Substitutions in an antibody Fv against 8-oxo-dGTP diphosphatase

The starting design is an antibody Fv with no reliably predicted position on its target, the 8-oxo-dGTP diphosphatase of Candidatus Roizmanbacteria. Binding has not been measured, and every structure and outcome here comes from a structure prediction model.

Target sequence: MLDKYHIVLAVGAFIVDREKRLLIVKKSPQEKIDGGLWTIPGGKVDPNEPIIDALLRETLEEVNLKIKPVRWIGEDVFESSGYFYHAQHFLCKAYQCNVTLEKNLTDYHWLKKSEVEKFEFPVNIKKRILEIL

Starting design: VH: QVQLVQSGAEVKKPGASVKVSCKASGYTYLHPMMHWVRQAPGQGLEWMGYIFLTRDYAKYHQNFKDRVTMTRDTSISTAYMELSRLRSDDTAVYYCARQGLPDDFTDFFSYWGQGTTVTVSS VL: DIVMSQSPSSLSASVGDRVTITCKSSQSLLYDFIDKNALAWYQQKPGKSPKLLIYWADKLESGVPDRFSGSGSGTDFTLTISSLQPEDFATYYCQQSLTPVTFGQGTKLEIK

Predicted starting complex, target first:
Amino acid sequence: MLDKYHIVLAVGAFIVDREKRLLIVKKSPQEKIDGGLWTIPGGKVDPNEPIIDALLRETLEEVNLKIKPVRWIGEDVFESSGYFYHAQHFLCKAYQCNVTLEKNLTDYHWLKKSEVEKFEFPVNIKKRILEIL
Amino acid sequence: QVQLVQSGAEVKKPGASVKVSCKASGYTYLHPMMHWVRQAPGQGLEWMGYIFLTRDYAKYHQNFKDRVTMTRDTSISTAYMELSRLRSDDTAVYYCARQGLPDDFTDFFSYWGQGTTVTVSS
Amino acid sequence: DIVMSQSPSSLSASVGDRVTITCKSSQSLLYDFIDKNALAWYQQKPGKSPKLLIYWADKLESGVPDRFSGSGSGTDFTLTISSLQPEDFATYYCQQSLTPVTFGQGTKLEIK
Repeated sequence: MLDKYHIVLAVGAFIVDREKRLLIVKKSPQEKIDGGLWTIPGGKVDPNEPIIDALLRETLEEVNLKIKPVRWIGEDVFESSGYFYHAQHFLCKAYQCNVTLEKNLTDYHWLKKSEVEKFEFPVNIKKRILEIL
Repeated sequence: QVQLVQSGAEVKKPGASVKVSCKASGYTYLHPMMHWVRQAPGQGLEWMGYIFLTRDYAKYHQNFKDRVTMTRDTSISTAYMELSRLRSDDTAVYYCARQGLPDDFTDFFSYWGQGTTVTVSS
Repeated sequence: DIVMSQSPSSLSASVGDRVTITCKSSQSLLYDFIDKNALAWYQQKPGKSPKLLIYWADKLESGVPDRFSGSGSGTDFTLTISSLQPEDFATYYCQQSLTPVTFGQGTKLEIK
């Protein structure tokens, strides 16, 4: 009876470079979820879309990067507006550092561990950043 | 046993459009992008763009941006390339192509369709 | 676009010969964060689709005979056939995949 649950499957890309800096992006203030906050690239998984395909697609769409997924690092589960969100997070290696942002994102940064407190993140994202950096 | 099977040859007049199909069979867990590449008679290979088979997202080479549309129908595992306002120099073999397993980006094409010959003549 | 220049445009060789084909790019193909070059080699026989031989500049695709090898880095790349066989008559293309995809003009290999 899975049709009684309003589930949203999502992916997040924790993209690191050779110097172990993490790519973070800033959401437009007009975004309904986490608007104006810093976060990682990611988005919803479409029906019939494998999780890894969504991860690769979202990173091309949002930041125009080629990546190599390395491992699953965890899942964030939360409820919002009657939907149960399941976000699958992956550690990824970037091939290159040249970022081009989609319209919904206003800025990007390659984050060092020492800089984490300079940026405002959603709580779940900040916790994961601190665990991997 | 992965196969990319393309639609048959076409003859068109200048100004017309052509729509070439590419149906994937075998394993469905290839990299999600379908690329299109053409080859004029006696010439080299020319990349035209790609589309994601799992989502309607495409990127076109600048030379084709105003004339090409790439679409897909996931219910039949088929991608389409439509080229409009055809000219005689669009006469070519049109290929669909895909990379292997989706564990990274390479854009190195392990799988190619058999090619679709499009002839544009008045 | 990144321009890919192959040399020679054509060559004739005998079965058993060692053959080299070169490819030069207008800019470096090195993905500096992973130390891999975004370059591939393809073989194409008349009336057939291209066949991938080499990827990442020097990695042999599955099912390709080990007489084929690739080398080079940055802007200068070489495809080598160590002992030419009758089935190796074809046109060979290099391809960069850094952004956007472009191919060399091809090298036609003919039997002498």

HC and LC mark the binder's heavy and light chains, and numbering runs sequentially along each chain. Every variant is compared with the reference, the best design up to that point.

What does HC D103Q do, replacing an acid in CDR-H3 that has no identifiable target partner? Predicted affinity is about the same, and the starting design remains the reference. The variant's placement is also uncertain, so there are no contacts to interpret.

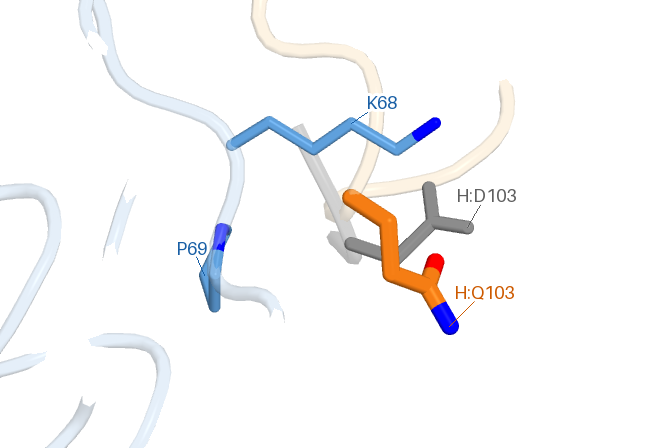
HC D103Q is shown with the old side chain in gray, the new one in orange, and target Lys68 and Pro69 in blue. The close-ups each come from a single predicted structure, whose polar contacts are dashed; some don't hold up in repeat predictions, and the text doesn't count them.

How does LC S97R fare, putting a long, positive side chain in place of a CDR-L3 serine whose contacts are unknown? It scores below the reference and is dropped. Without a dependable complex, the effects of size and charge cannot be separated.

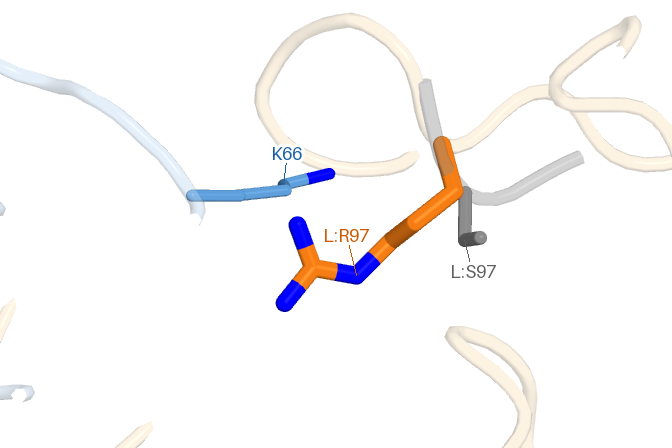
LC S97R is shown with target Lys66.

What follows from HC D107I, which swaps a CDR-H3 aspartate with no assigned partner for a branched hydrocarbon? Predicted affinity decreases, so HC Asp107 stays. The negative charge may be useful, although neither design is placed well enough to show how.

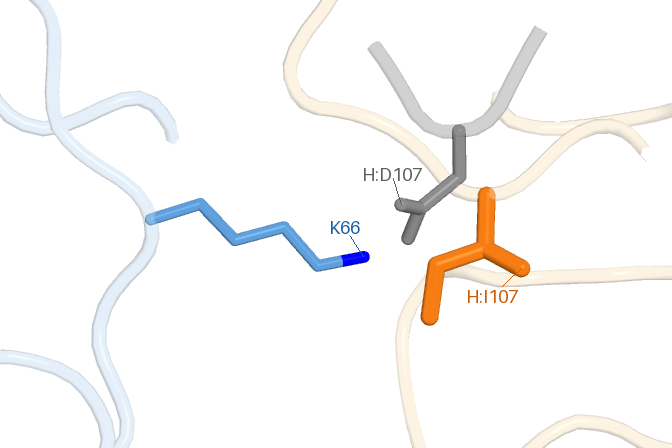
HC D107I is shown with target Lys66.

LC Tyr31 lies in CDR-L1, its contacts likewise unresolved. What happens when LC Y31E exchanges its ring for a carboxylate? The substitution is computed to be unfavorable and is not kept. Loss of aromatic surface is a possible cause, but the binder's position is still too uncertain to tell.

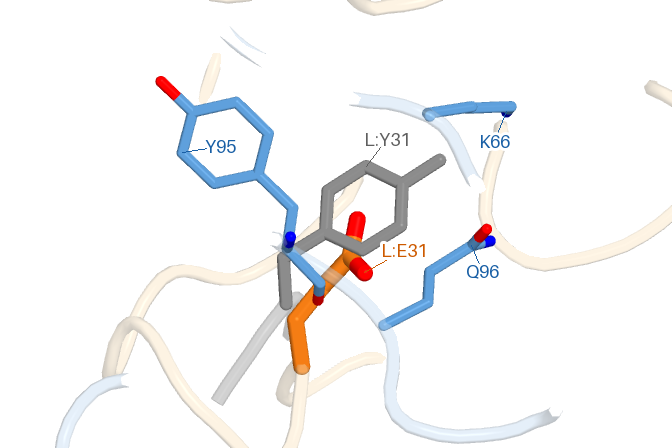
LC Y31E appears with target Lys66, Tyr95 and Gln96.

What about HC F52E, which puts an acid in place of a CDR-H2 ring whose partners are also undefined? Predicted affinity is lower, and HC Phe52 is retained. This variant has no settled placement either, so contacts offer no explanation.

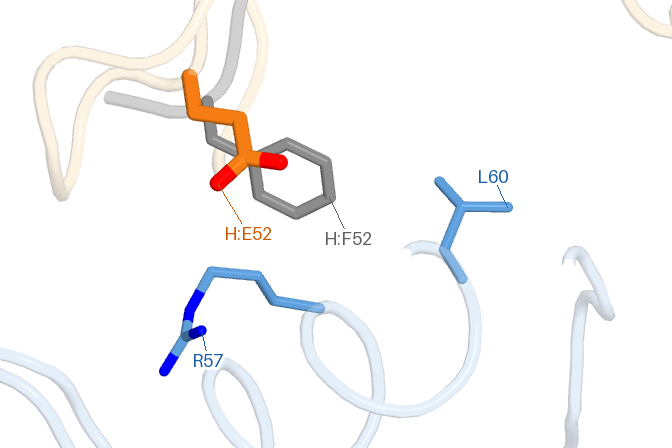
HC F52E appears with target Arg57 and Leu60.

In CDR-H1, HC Tyr29 has no established contacts. How does HC Y29D, which introduces a short acid, compare? It scores above the starting design and becomes the reference. HC Asp29 makes no consistent contact with the target, so no direct interaction explains the gain. An effect on loop shape or overall charge is possible.

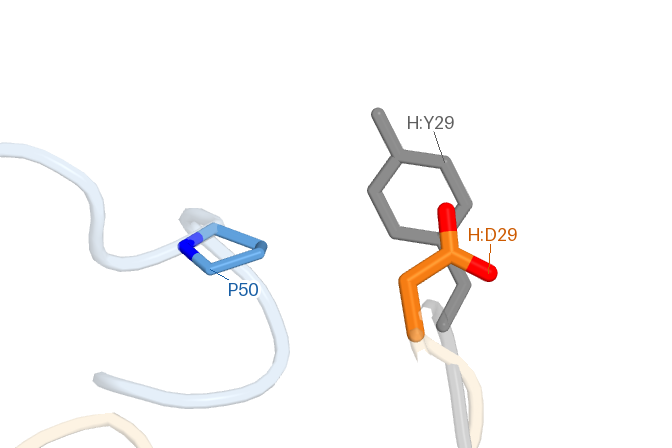
HC Y29D is shown with target Pro50.

In this reference, LC Phe33 of CDR-L1 rests against target Asp17 and the stretch from Ala94 to Cys97. What comes of making it polar with LC F33Q? Predicted affinity increases greatly, and the variant becomes the reference.

LC Gln33 still lies along target Ala94 to Cys97 and now also meets target Arg18. Its backbone hydrogen-bonds to that arginine, its side chain bonds to the arginine's backbone, and it forms a backbone-to-backbone hydrogen bond with target Tyr95. Elsewhere, HC Phe105 loses contact with target Leu56. The likely explanation is that these target loops expose polar backbone groups, which an amide can pair with and a phenyl ring cannot.

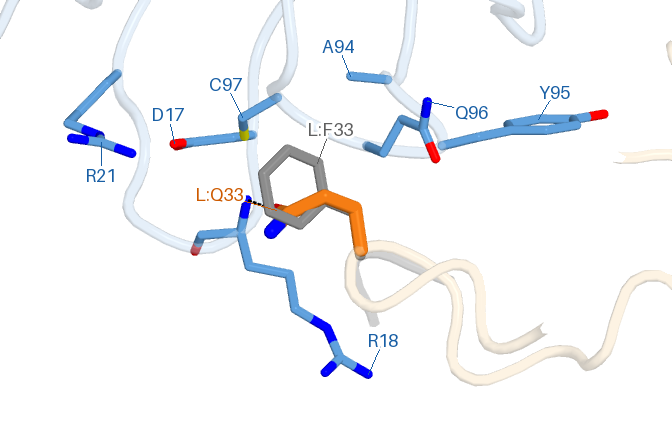
LC F33Q is shown with target Asp17, Arg18, Arg21 and Ala94 through Cys97.

HC Asp107 now forms a salt bridge with target Lys66. What is the effect of HC D107S, which leaves the position polar but uncharged? The variant scores below the reference and is set aside. HC Ser107 only grazes the lysine. HC Phe105 gives up its packing and backbone hydrogen bond with target Tyr95 while regaining target Leu56, and LC Trp56 comes against target Tyr95. Both serine and isoleucine do worse than aspartate here, which suggests that the charge matters.

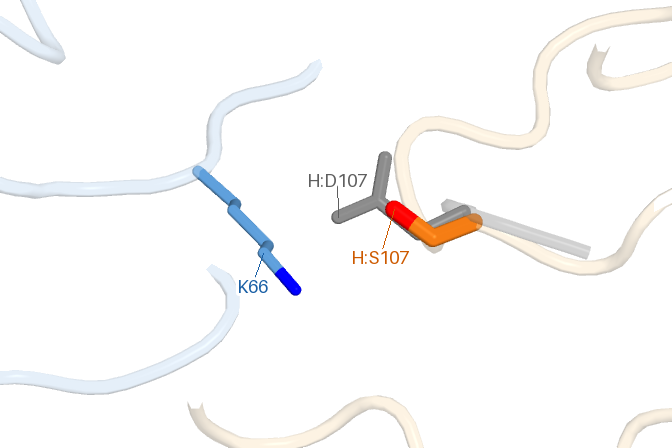
HC D107S is shown with target Lys66.

LC Tyr31 hydrogen-bonds to target Lys66 and leans on target Tyr95 and Gln96. How does the larger ring of LC Y31W fare? Predicted affinity is lower, and the tyrosine stays. LC Trp31 touches the same residues but lacks the hydrogen bond, and LC Gln33 loses the bond from its backbone to target Arg18. These losses probably outweigh a new hydrogen bond between HC Asp104 and target Tyr95 and a contact between HC Phe105 and target Leu56.

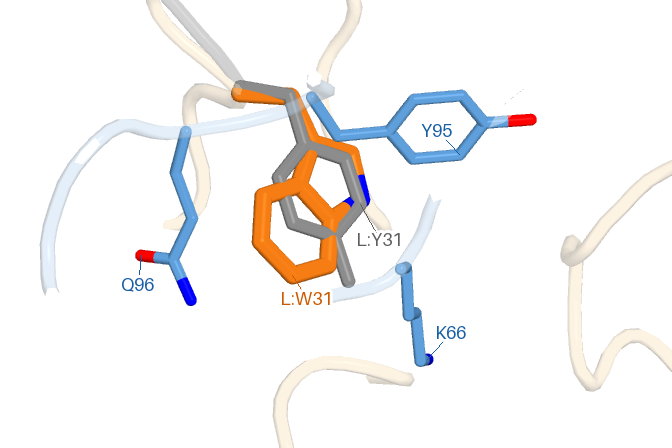
LC Y31W appears with target Lys66, Tyr95 and Gln96.

HC Arg55 in CDR-H2 forms a salt bridge with target Asp46, touches target Glu49 and lies against the similarly charged target Arg57. What does HC R55S do? It is computed to be favorable and is carried forward in a new reference. HC Ser55 hardly reaches those residues, while LC Trp56 gains contact with target Tyr95. Relieving repulsion between the arginines may be worth more than the salt bridge that is lost.

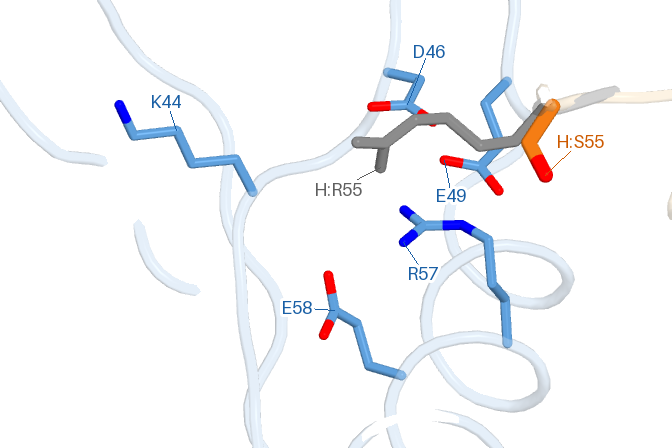
HC R55S is shown with target Lys44, Asp46, Glu49, Arg57 and Glu58.

LC Asp32 in CDR-L1 hydrogen-bonds to target Arg18 through its backbone. What happens when LC D32E lengthens the side chain by one carbon? Predicted affinity decreases, leaving the reference as it is. LC Glu32 keeps that bond, but the backbone hydrogen bonds from LC Gln33 and HC Phe105 to target Tyr95 disappear, as does a salt bridge between HC Asp104 and target Lys68. Since the charge is unchanged, the shorter acid may support a loop shape that keeps the wider interface aligned.

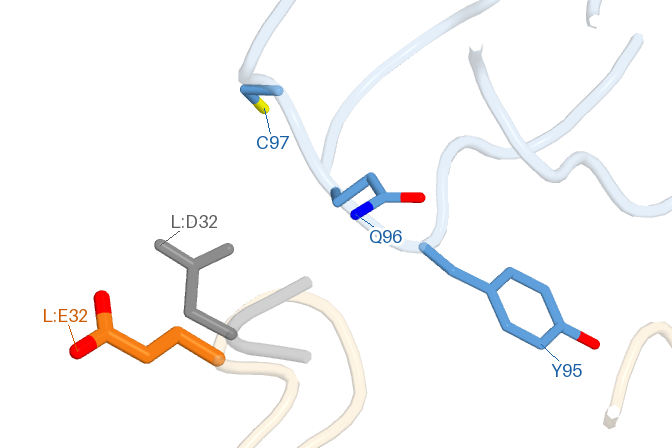
LC D32E appears with target Tyr95, Gln96 and Cys97.

In the same loop, LC Ile34 sits against target Tyr95. How does LC I34W compare? It scores far below the reference and is discarded. LC Trp34 keeps that contact, reaches target Lys93 and hydrogen-bonds to the backbone of target Ala94. However, HC Asp104 loses its salt bridge with target Lys68, HC Phe105 its backbone bond to target Tyr95, and LC Gln33 its packing against target Arg18. The bulky ring seems to gain local contacts by disturbing the fit of both chains.

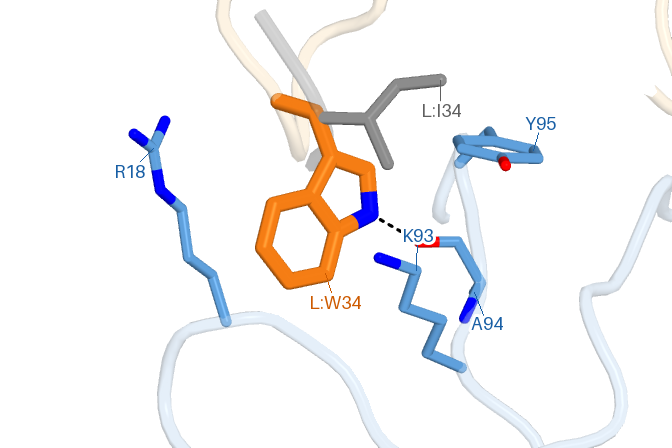
LC I34W is shown with target Arg18, Lys93, Ala94 and Tyr95.

With HC Ser55 in place, LC Tyr31 still bonds to target Lys66 and touches target Tyr95 and Gln96. What does LC Y31W do in this background? It is again computed to be unfavorable and is not kept. The tryptophan touches target Lys66 and Tyr95, without the hydrogen bond or the Gln96 contact. HC Met33 also parts from target Leu60, and LC Trp56 from target Tyr95. Taken with the glutamate result, this suggests that the position favors tyrosine's combination of a ring and a hydroxyl.

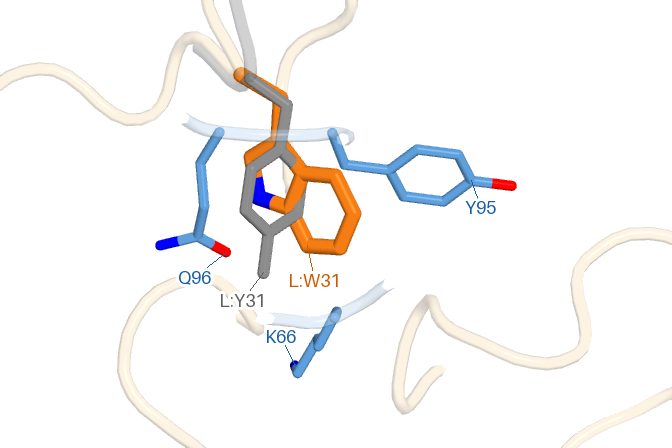
LC Y31W is drawn with target Lys66, Tyr95 and Gln96.

HC Tyr50 in CDR-H2 only brushes target Leu60. What follows when HC Y50S removes its ring? Predicted affinity is essentially unchanged, and the reference stands. HC Ser50 has no lasting target contact, HC Tyr57 and HC Lys59 come against target Leu60, and LC Trp56 loses target Tyr95. The ring probably contributes little, or its neighbors make up for its absence.

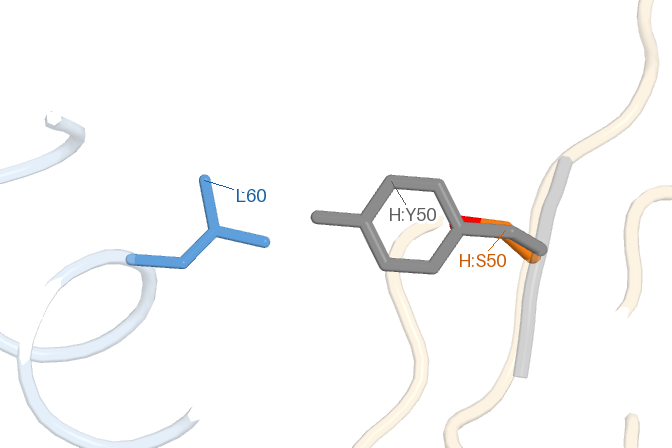
HC Y50S is shown with target Leu60.

The best design overall carries HC Y29D, HC R55S and LC F33Q. It scores far above the starting design, and its interface is predicted with confidence.

Final design: VH: QVQLVQSGAEVKKPGASVKVSCKASGYTDLHPMMHWVRQAPGQGLEWMGYIFLTSDYAKYHQNFKDRVTMTRDTSISTAYMELSRLRSDDTAVYYCARQGLPDDFTDFFSYWGQGTTVTVSS VL: DIVMSQSPSSLSASVGDRVTITCKSSQSLLYDQIDKNALAWYQQKPGKSPKLLIYWADKLESGVPDRFSGSGSGTDFTLTISSLQPEDFATYYCQQSLTPVTFGQGTKLEIK

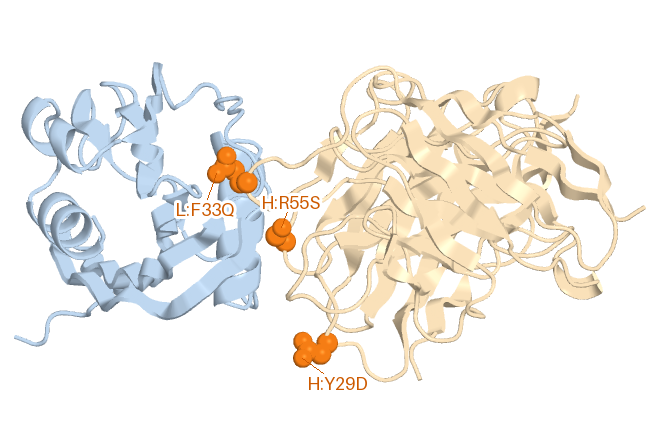
The whole final complex is shown with the target in pale blue, the binder in pale orange, and side chains that differ from the start as orange spheres.

Against this target, the predictions favor a CDR-L1 that hydrogen-bonds to the loops around target Arg18 and Tyr95. LC Gln33 gives the largest gain, apparently by combining packing with bonds to the target's backbone. Around it, the preferred residues are tyrosine at LC 31, the shorter acid at LC 32 and a compact hydrophobic side chain at LC 34. Acids also meet the target's basic residues: HC Asp107 pairs with Lys66, HC Asp104 with Lys68 and LC Asp35 with Arg18, although only the first is tested by substitution.

The target helix bearing Leu56 and Leu60 is covered largely by aromatic and hydrophobic side chains, including HC Met33, HC Phe52 and HC Phe105. Near target Arg57, a small neutral residue at HC 55 is favored over arginine, and aspartate is favored over tyrosine at HC 29 for reasons the contacts do not reveal. The predictions argue against removing the charge at HC 107, replacing the rings at HC 52 or LC 31 with glutamate, placing arginine at LC 97, and enlarging LC 31, LC 32 or especially LC 34.